A tyrosine on a loop is the landmark of this binding site, with an isoleucine beside it and a tryptophan and an arginine on a nearby helix. The target is a HesB/YadR/YfhF family protein from Bacilli, and the binder is a 94-residue helical minibinder.

The target sequence: MKFSVSTEAAKWFIDEFDLEPDAHVRFLTKIYGGIPTVYPDYYLGMSVGEKGDAIFKVVVENIIFYIDNRDAWLLDEYNLNIELRKDEVEYIFTKSEDK

The starting binder: SNEQLKLREDIINLIKLVREQVAIAEKMGPKARARYLDERLDKWQEKAEDKIAIIKKFEKMPGVDKEILEEHKDLIQELGAIMQAAEDHVQANQ

Here is the predicted structure of the unmutated complex.
């Protein structure tokens, strides 16, 4: 899938951030800090509660996870699958089948 | 292109703003400096994100001036380094 959040990861986010149903979780581009990505010098960040122009969106455990139009380029050549592994959230970038 | 030159100017001006605010913070004690920087990092990042989106659109366009595109990227790396240093100070003094 192009953009996904596993059920287990969604539950982790709910517990970690005390999310209410229908809360918004945005993943975004950072140039400092954050989670390393497949792009040199660009990192993945997150923001809770912000509403935006969701170009990629999934609803999991009644939480709205999304990527804004400004950050859509992150997925031009990659899928982003967010999973829970060994009690940690992993952000998995996998090269998309290109057309 | 004129759009690429405008973006270059915009990134340079953002760097100047960030450097000015860092210079203000440097006159403060360590904890006050950390609070000042922490309050501004999100705003700087939001502005940088907007510029990056435009850079990425230019990367896909045929006929872009590749030298100017590399200048855009170099400037974003410079900005990232400044912001990382500010974040390091925040983490060390909270």
């Amino acid at each position: 899938m192009k953009f996904s959040v596993s059920t287990e990861a969604a539950k982790w986010f709910i517990d970690e951030f005390d999310l209410e149903p229908d809360a918004h979780v945005r993943f975004l581009t950072k140039i400092y800090g954050g989670i390393p990505t497949v792009y040199p010098d660009y990192y993945l960040g997150m923001s809770v509660g912000e509403k935006g122009d969701a170009i990629f969106k999934v609803v999991v455990e009644n939480i709205i996870f999304y990527i804004d139009n400004r950050d859509a380029w992150l997925l031009d050549e990659y899928n982003l699958n967010i999973e829970l592994r060994k009690d940690e959230v992993e952000y998995i970038f996998t090269k998309s089948e290109d057309k | 292109s004129n759009e690429q030159l405008k973006l270059r100017e915009d990134i340079i001006n953002l760097i100047k703003l960030v450097r000015e605010q860092v210079a203000i913070a440097e006159k403060m004690g360590p904890k006050a400096r950390a609070r000042y920087l922490d309050e501004r990092l999100d705003k700087w990042q939001e502005k940088a994100e907007d510029k990056i989106a435009i850079i990425k659109k230019f990367e896909k366009m045929p006929g872009v001036d590749k030298e100017i595109l590399e200048e855009h990227k170099d400037l974003i790396q410079e900005l990232g380094a400044i912001m990382q240093a500010a974040e390091d100070h925040v983490q060390a003094n909270q």

That tyrosine is Y32. The binder's second and third helices gather around it and its neighbor I31, and helix 2 runs on past the target's R26, R70, Y42 and W73. Every structure and outcome here is computed, and none has been confirmed by experiment. Each step edits the best design so far and is compared with it.

Problem: Which better describes the K56->V variant, a stronger predicted binder than the starting design or a weaker one?

Solution: A weaker one, by the prediction. The lysine on binder helix 2 lies against the target's Y42 and W73, while valine reaches only W73. Lysine's long carbon stem makes a useful packing surface, and losing some of it may be the cost here. K56 stays.

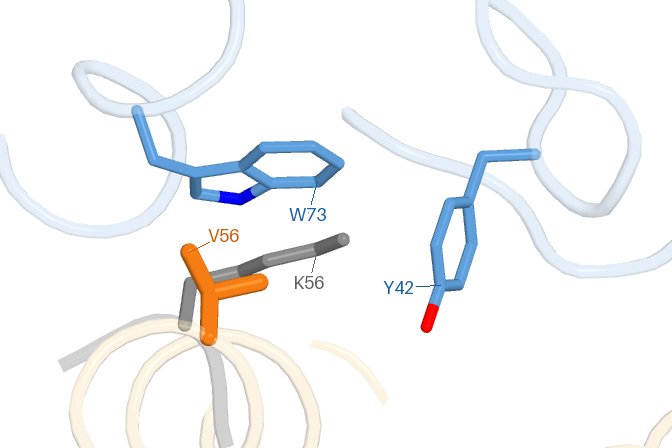
K56->V beside target Y42 and W73, with the old side chain in gray, the new one in orange and the target's residues in blue. In every panel, a dashed line is a polar contact in that particular model; the discussion ignores those that don't recur across predictions.

Problem: Is D50->S harmful or helpful to predicted binding?

Solution: Neither, apparently. The aspartate on helix 2 forms a salt bridge with target R70, and serine finds no lasting partner. That charge pair seems dispensable, but removing it gains nothing, so D50 remains.

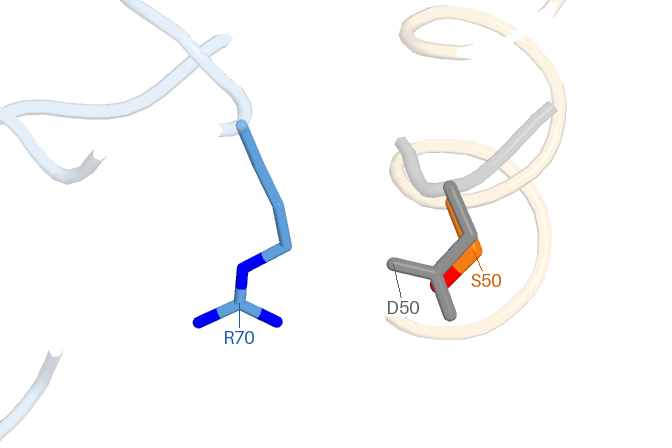
D50->S next to the target's R70.

Problem: If we swap in Q45->I and E49->D together, does the binder hold onto the target any differently?

Solution: Yes, it is predicted to lose much of its hold. In the starting design, binder Q45 hydrogen bonds to the backbone of target T29 and I31, and binder E49 pairs with target R26. Isoleucine's side chain cannot form hydrogen bonds, and aspartate has less reach than glutamate. Either could matter, but the variant cannot be placed reliably on the target, and the edits cannot be judged separately. Both are dropped.

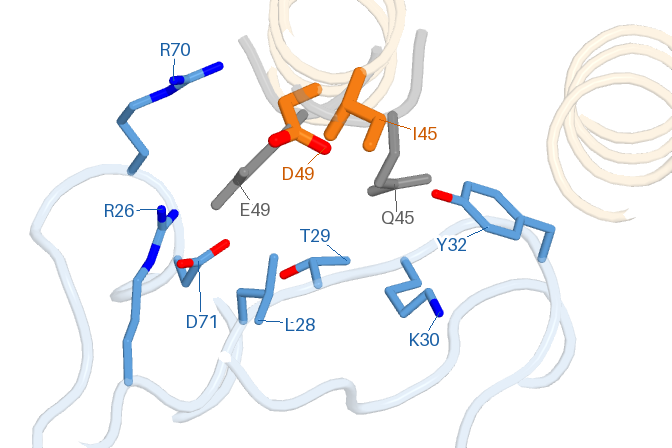
Q45->I and E49->D among target residues including R26, T29, Y32 and R70.

Problem: Will the target be bound less tightly after I52->W?

Solution: Yes, far less tightly in the prediction. Binder I52 nestles among the target's I31, Y42 and W73. With tryptophan there, no dependable binding arrangement emerges. Its double ring is probably too bulky for this hydrophobic space, and the edit is discarded.

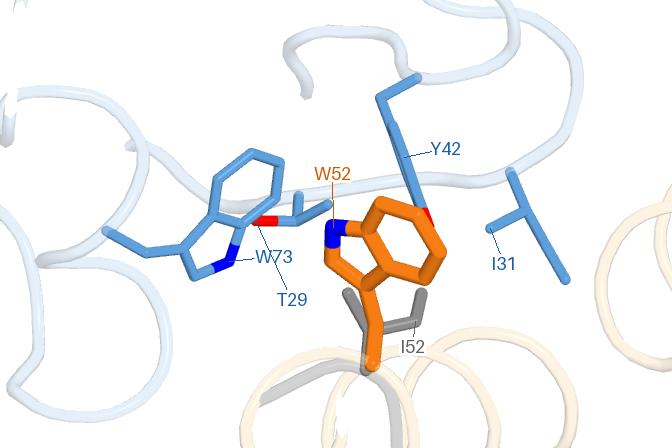
I52->W laid onto the earlier design's pose, with target T29, I31, Y42 and W73.

Problem: Does K56->L make a stronger binder than the best design so far, or a weaker one?

Solution: A much weaker one, as modelled. Lysine's contacts with target Y42 and W73 give way to a complex too uncertain to read. Leucine would normally suit aromatic neighbors, and the contacts do not explain so large a drop. The lysine is retained.

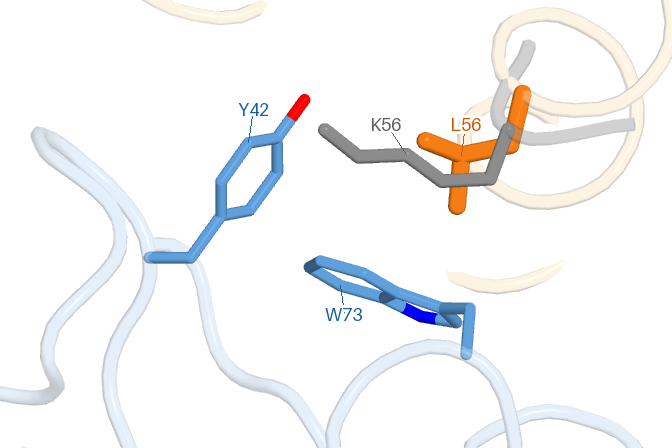
K56->L with the target's Y42 and W73.

Problem: Is L41->F expected to harm binding or help it?

Solution: Harm it, apparently. The leucine on helix 2 rests against target Y32, whereas phenylalanine only grazes it. Binder Q45 also loses its contact with that tyrosine and its hydrogen bond to the target's I31 backbone. The larger ring seems to unsettle the fit along the loop, despite a new salt bridge from binder E46 to target R70. L41 stays.

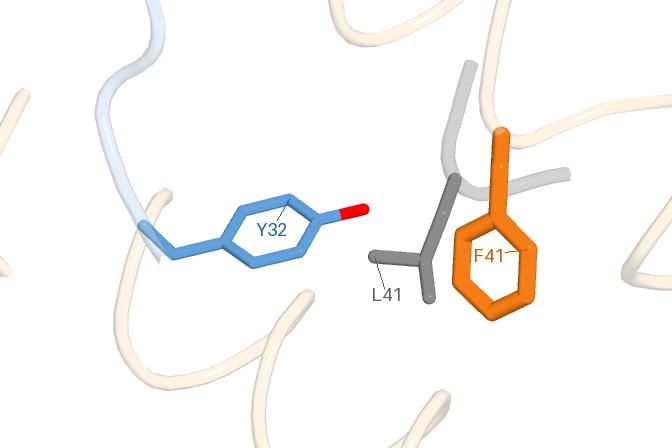
L41->F beside target Y32.

Problem: With K56->Y in place, does the binder hold on any differently?

Solution: Not really; the predicted hold is about the same. Tyrosine keeps the contact with target W73 and exchanges Y42 for Y39 and D76. Binder K60 switches its salt bridge from target D76 to E77, and binder E46 picks up target R70. Meanwhile, binder L41 and A53 come away from target Y32 and R70, respectively. Gains and losses plausibly cancel, and the edit is not kept.

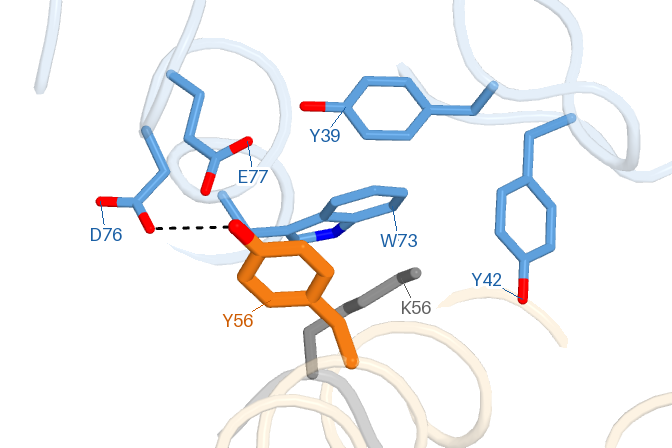
K56->Y amid target Y39, Y42, W73, D76 and E77.

Problem: Will Q45->K leave the target less tightly bound?

Solution: Yes, and the predicted loss is large. Glutamine's amide can both donate and accept hydrogen bonds, which suits the target backbone at T29 and I31. Lysine can only donate, and it brings a positive charge toward target K30. The variant has no trustworthy placement, so these are likely reasons only. The edit is dropped.

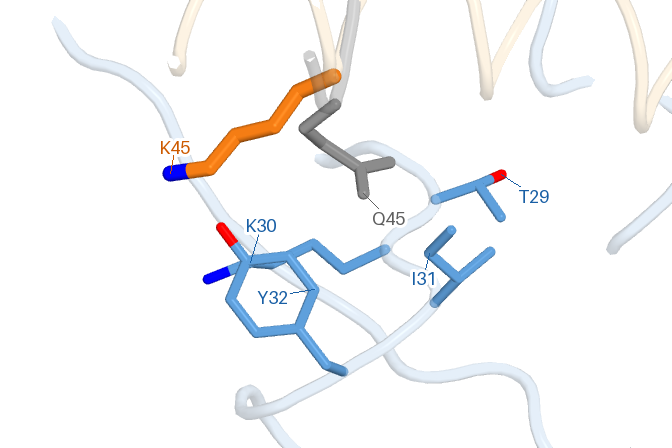
Q45->K alongside target T29, K30, I31 and Y32.

Problem: Which better describes the E46->D variant, a stronger binder or a weaker one?

Solution: A stronger one, according to the prediction. The glutamate on helix 2 merely brushes target R70. Aspartate, one carbon shorter, engages it through a salt bridge and a backbone hydrogen bond, and binder E49 now pairs with the same arginine. The shorter acid apparently positions its charge better, outweighing a lost contact between binder A48 and target I31. This becomes the best design so far.

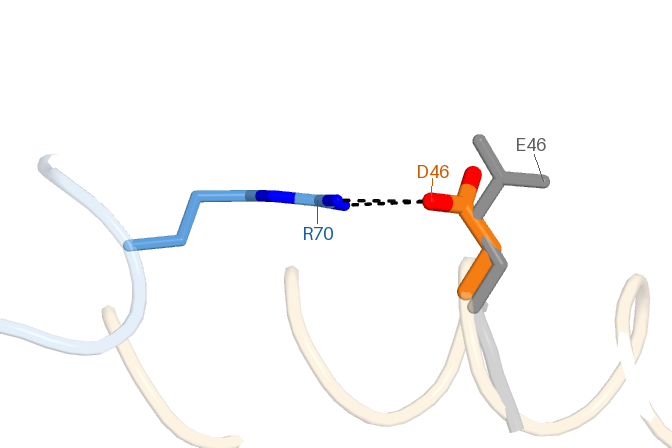
E46->D next to target R70.

Problem: Is Q45->F harmful or helpful?

Solution: Very harmful to predicted binding. Phenylalanine spreads across the target's L28, T29, K30 and Y32, but the hydrogen bonds to the backbone vanish. Binder L41, E49 and M83 also lose their respective contacts with target Y32, L28 and I31. A broad greasy surface seems a poor substitute for an amide here, so the edit is set aside.

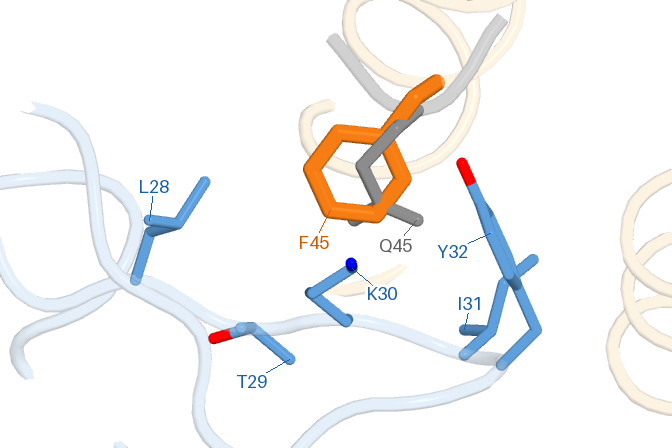
Q45->F against the target stretch from L28 to Y32.

Problem: If we swap in I52->V and E87->F, does the binder's hold change?

Solution: Yes, it is predicted to hold on better. On helix 2, valine keeps the contacts with target Y42 and W73 and lets go of I31, which binder A48 touches again. On helix 3, phenylalanine replaces glutamate against target Y32, giving that ring an uncharged, aromatic neighbor. Either edit could be responsible, and both are carried forward.

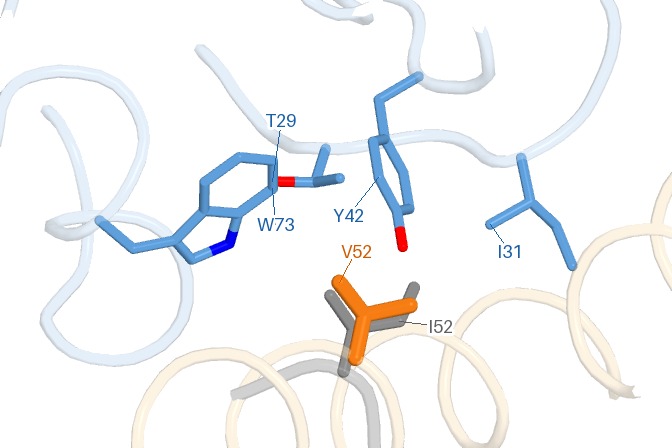
I52->V with target T29, I31, Y42 and W73.

Problem: Will the target be bound less tightly after Q45->N?

Solution: No, more tightly, as computed. Asparagine preserves the hydrogen bonds to the target's T29 and I31 backbone and still lies against K30 and Y32. Unchanged contacts cannot explain the gain, though a shorter, less flexible side chain may present the same amide more steadily. N45 joins the best design so far.

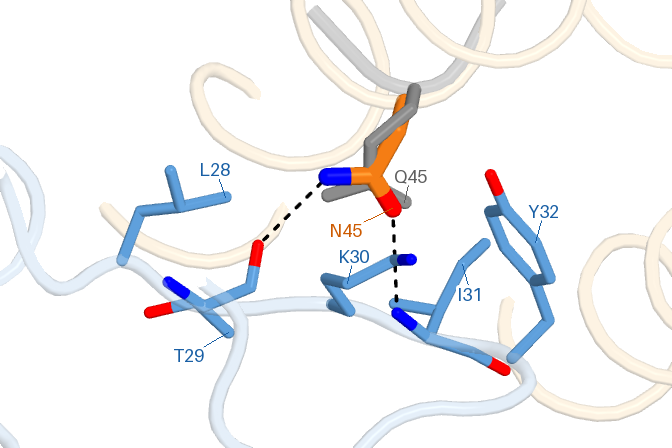
Q45->N beside target L28, T29, K30, I31 and Y32.

Problem: Is the Q84->N variant a stronger binder than the best design so far, or a weaker one?

Solution: Neither; it is expected to bind equivalently. Both amides reach from helix 3 to hydrogen bond with the backbone of target G33, and asparagine also leans on Y32. Shortening an amide brings no clear benefit at this position, so Q84 remains.

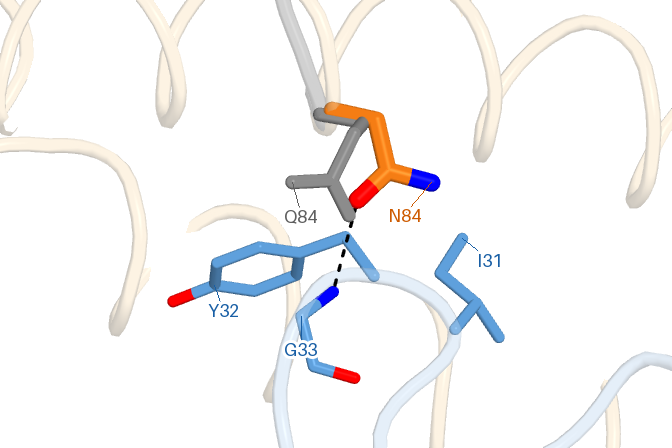
Q84->N near target I31, Y32 and G33.

Problem: Does D42->L harm or help the modelled binding?

Solution: Neither, apparently. Aspartate and leucine alike only skim target Y32 from helix 2. The position probably lies too far out for the switch from charged to hydrophobic to matter. D42 is kept.

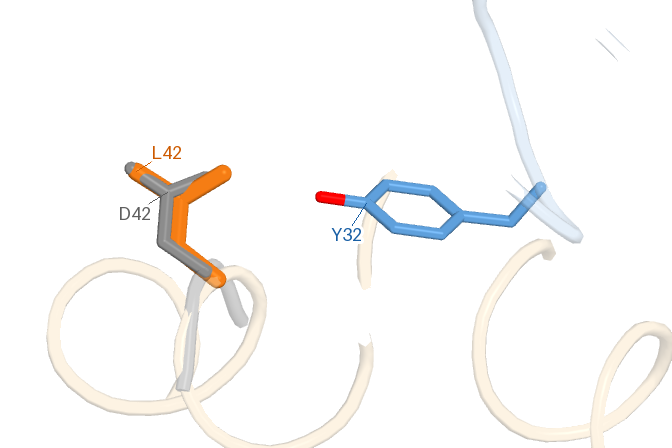
D42->L and the target's Y32.

Problem: Does a binder carrying E49->S and K56->I hold onto the target any differently?

Solution: Not really; the prediction is much as before. Binder E49 forms salt bridges with target R26 and R70 but also sits near the target's acidic D68 and D71. Serine sheds both attraction and repulsion, still touches R70 and hydrogen bonds to the target's T29 backbone. Isoleucine at 56 keeps target W73 and loses Y42, as valine did. The serine might be offsetting a cost there, but neither edit is tested alone, and neither is adopted.

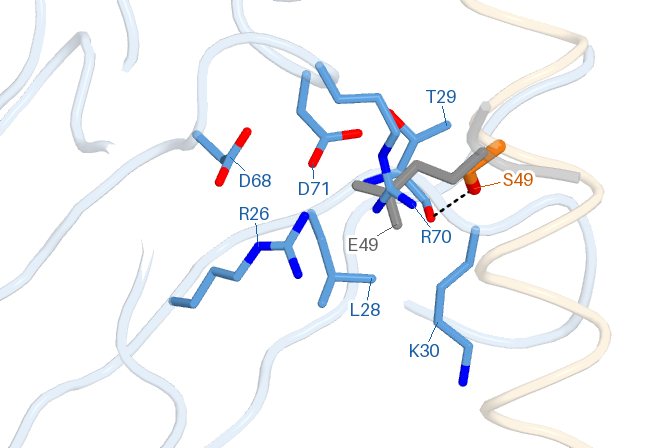
E49->S among target residues including R26, T29, D68, R70 and D71.

Problem: Will the target be held less tightly after L41->Y and E49->D?

Solution: Yes, less tightly, by the prediction. Tyrosine lies against target Y32, as leucine did. Aspartate keeps the salt bridge to target R70 and touches T29, but it loses R26 while staying close to the negative D71. Binder F87 also slips off target G33. The bulkier ring, the shorter acid or both may be at fault, and the pair is dropped.

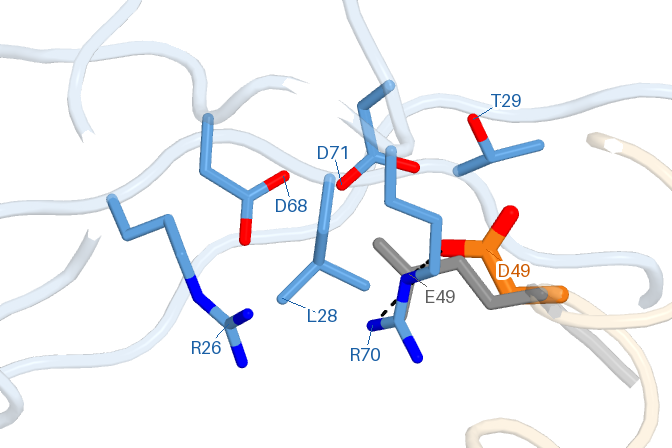
E49->D with target R26, L28, T29, D68, R70 and D71.

Problem: Which better describes the A86->V variant, stronger or weaker?

Solution: Neither; its computed binding is equivalent. This helix 3 position makes no consistent contact with the target as either alanine or valine, so the added bulk presumably has nothing there to grip. A86 stays.

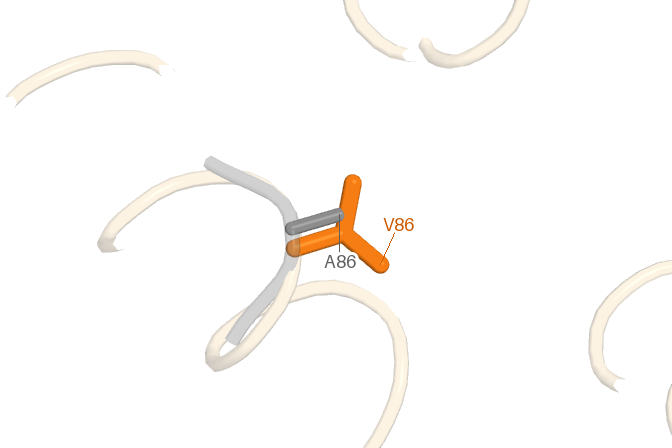
A86->V, with no target residue close enough to be drawn.

Problem: Is E49->R harmful or helpful to predicted binding?

Solution: Neither, apparently. Reversing the charge swaps the partners: arginine forms salt bridges with target D68 and D71 and now faces like charges in R26 and R70. Binder D46 also loses its backbone hydrogen bond with target R70. This mixed patch seems to offer either charge a similar bargain, and E49 remains.

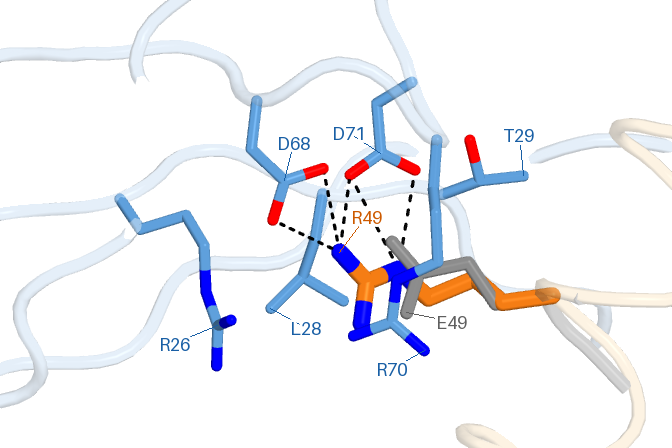
E49->R among target residues including R26, D68, R70 and D71.

The best design overall carries Q45->N, E46->D, I52->V and E87->F, and it is predicted to bind far better than the start, with a confidently modelled interface.

Its sequence: SNEQLKLREDIINLIKLVREQVAIAEKMGPKARARYLDERLDKWNDKAEDKVAIIKKFEKMPGVDKEILEEHKDLIQELGAIMQAAFDHVQANQ

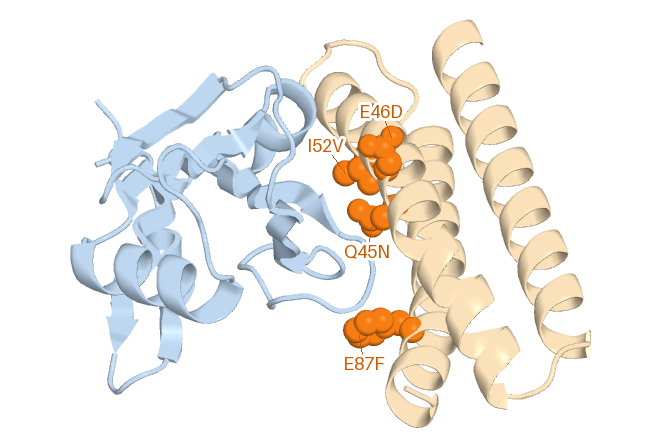
The whole final complex, with the target in pale blue, the binder in pale orange and the side chains that differ from the start as orange spheres.

So what does this target want from a binder? The predictions favor an amide at binder position 45, preferably asparagine, to meet the backbone of target T29 and I31. Lysine and phenylalanine there are very costly. They also favor aspartate over glutamate at binder position 46, facing target R70.

Around the target's Y32, the favored design has leucine at binder position 41, where aromatic rings appear only in weaker predicted binders, and phenylalanine at 87. Against target Y42 and W73, it has a compact hydrophobic residue at 52, where tryptophan should be avoided. The benefit of V52 and F87 is established only for the pair. At binder position 56, lysine is unbeaten and tyrosine is tolerated, while valine or leucine alone weakens predicted binding.

Binder positions 42, 50, 84 and 86 accept the substitutions tried. Position 49 tolerates even a charge reversal, although aspartate there appears only in losing pairs. Above all, the predictions favor short polar side chains that meet the target's loop backbone and R70, supported by hydrophobic residues sized to the available space.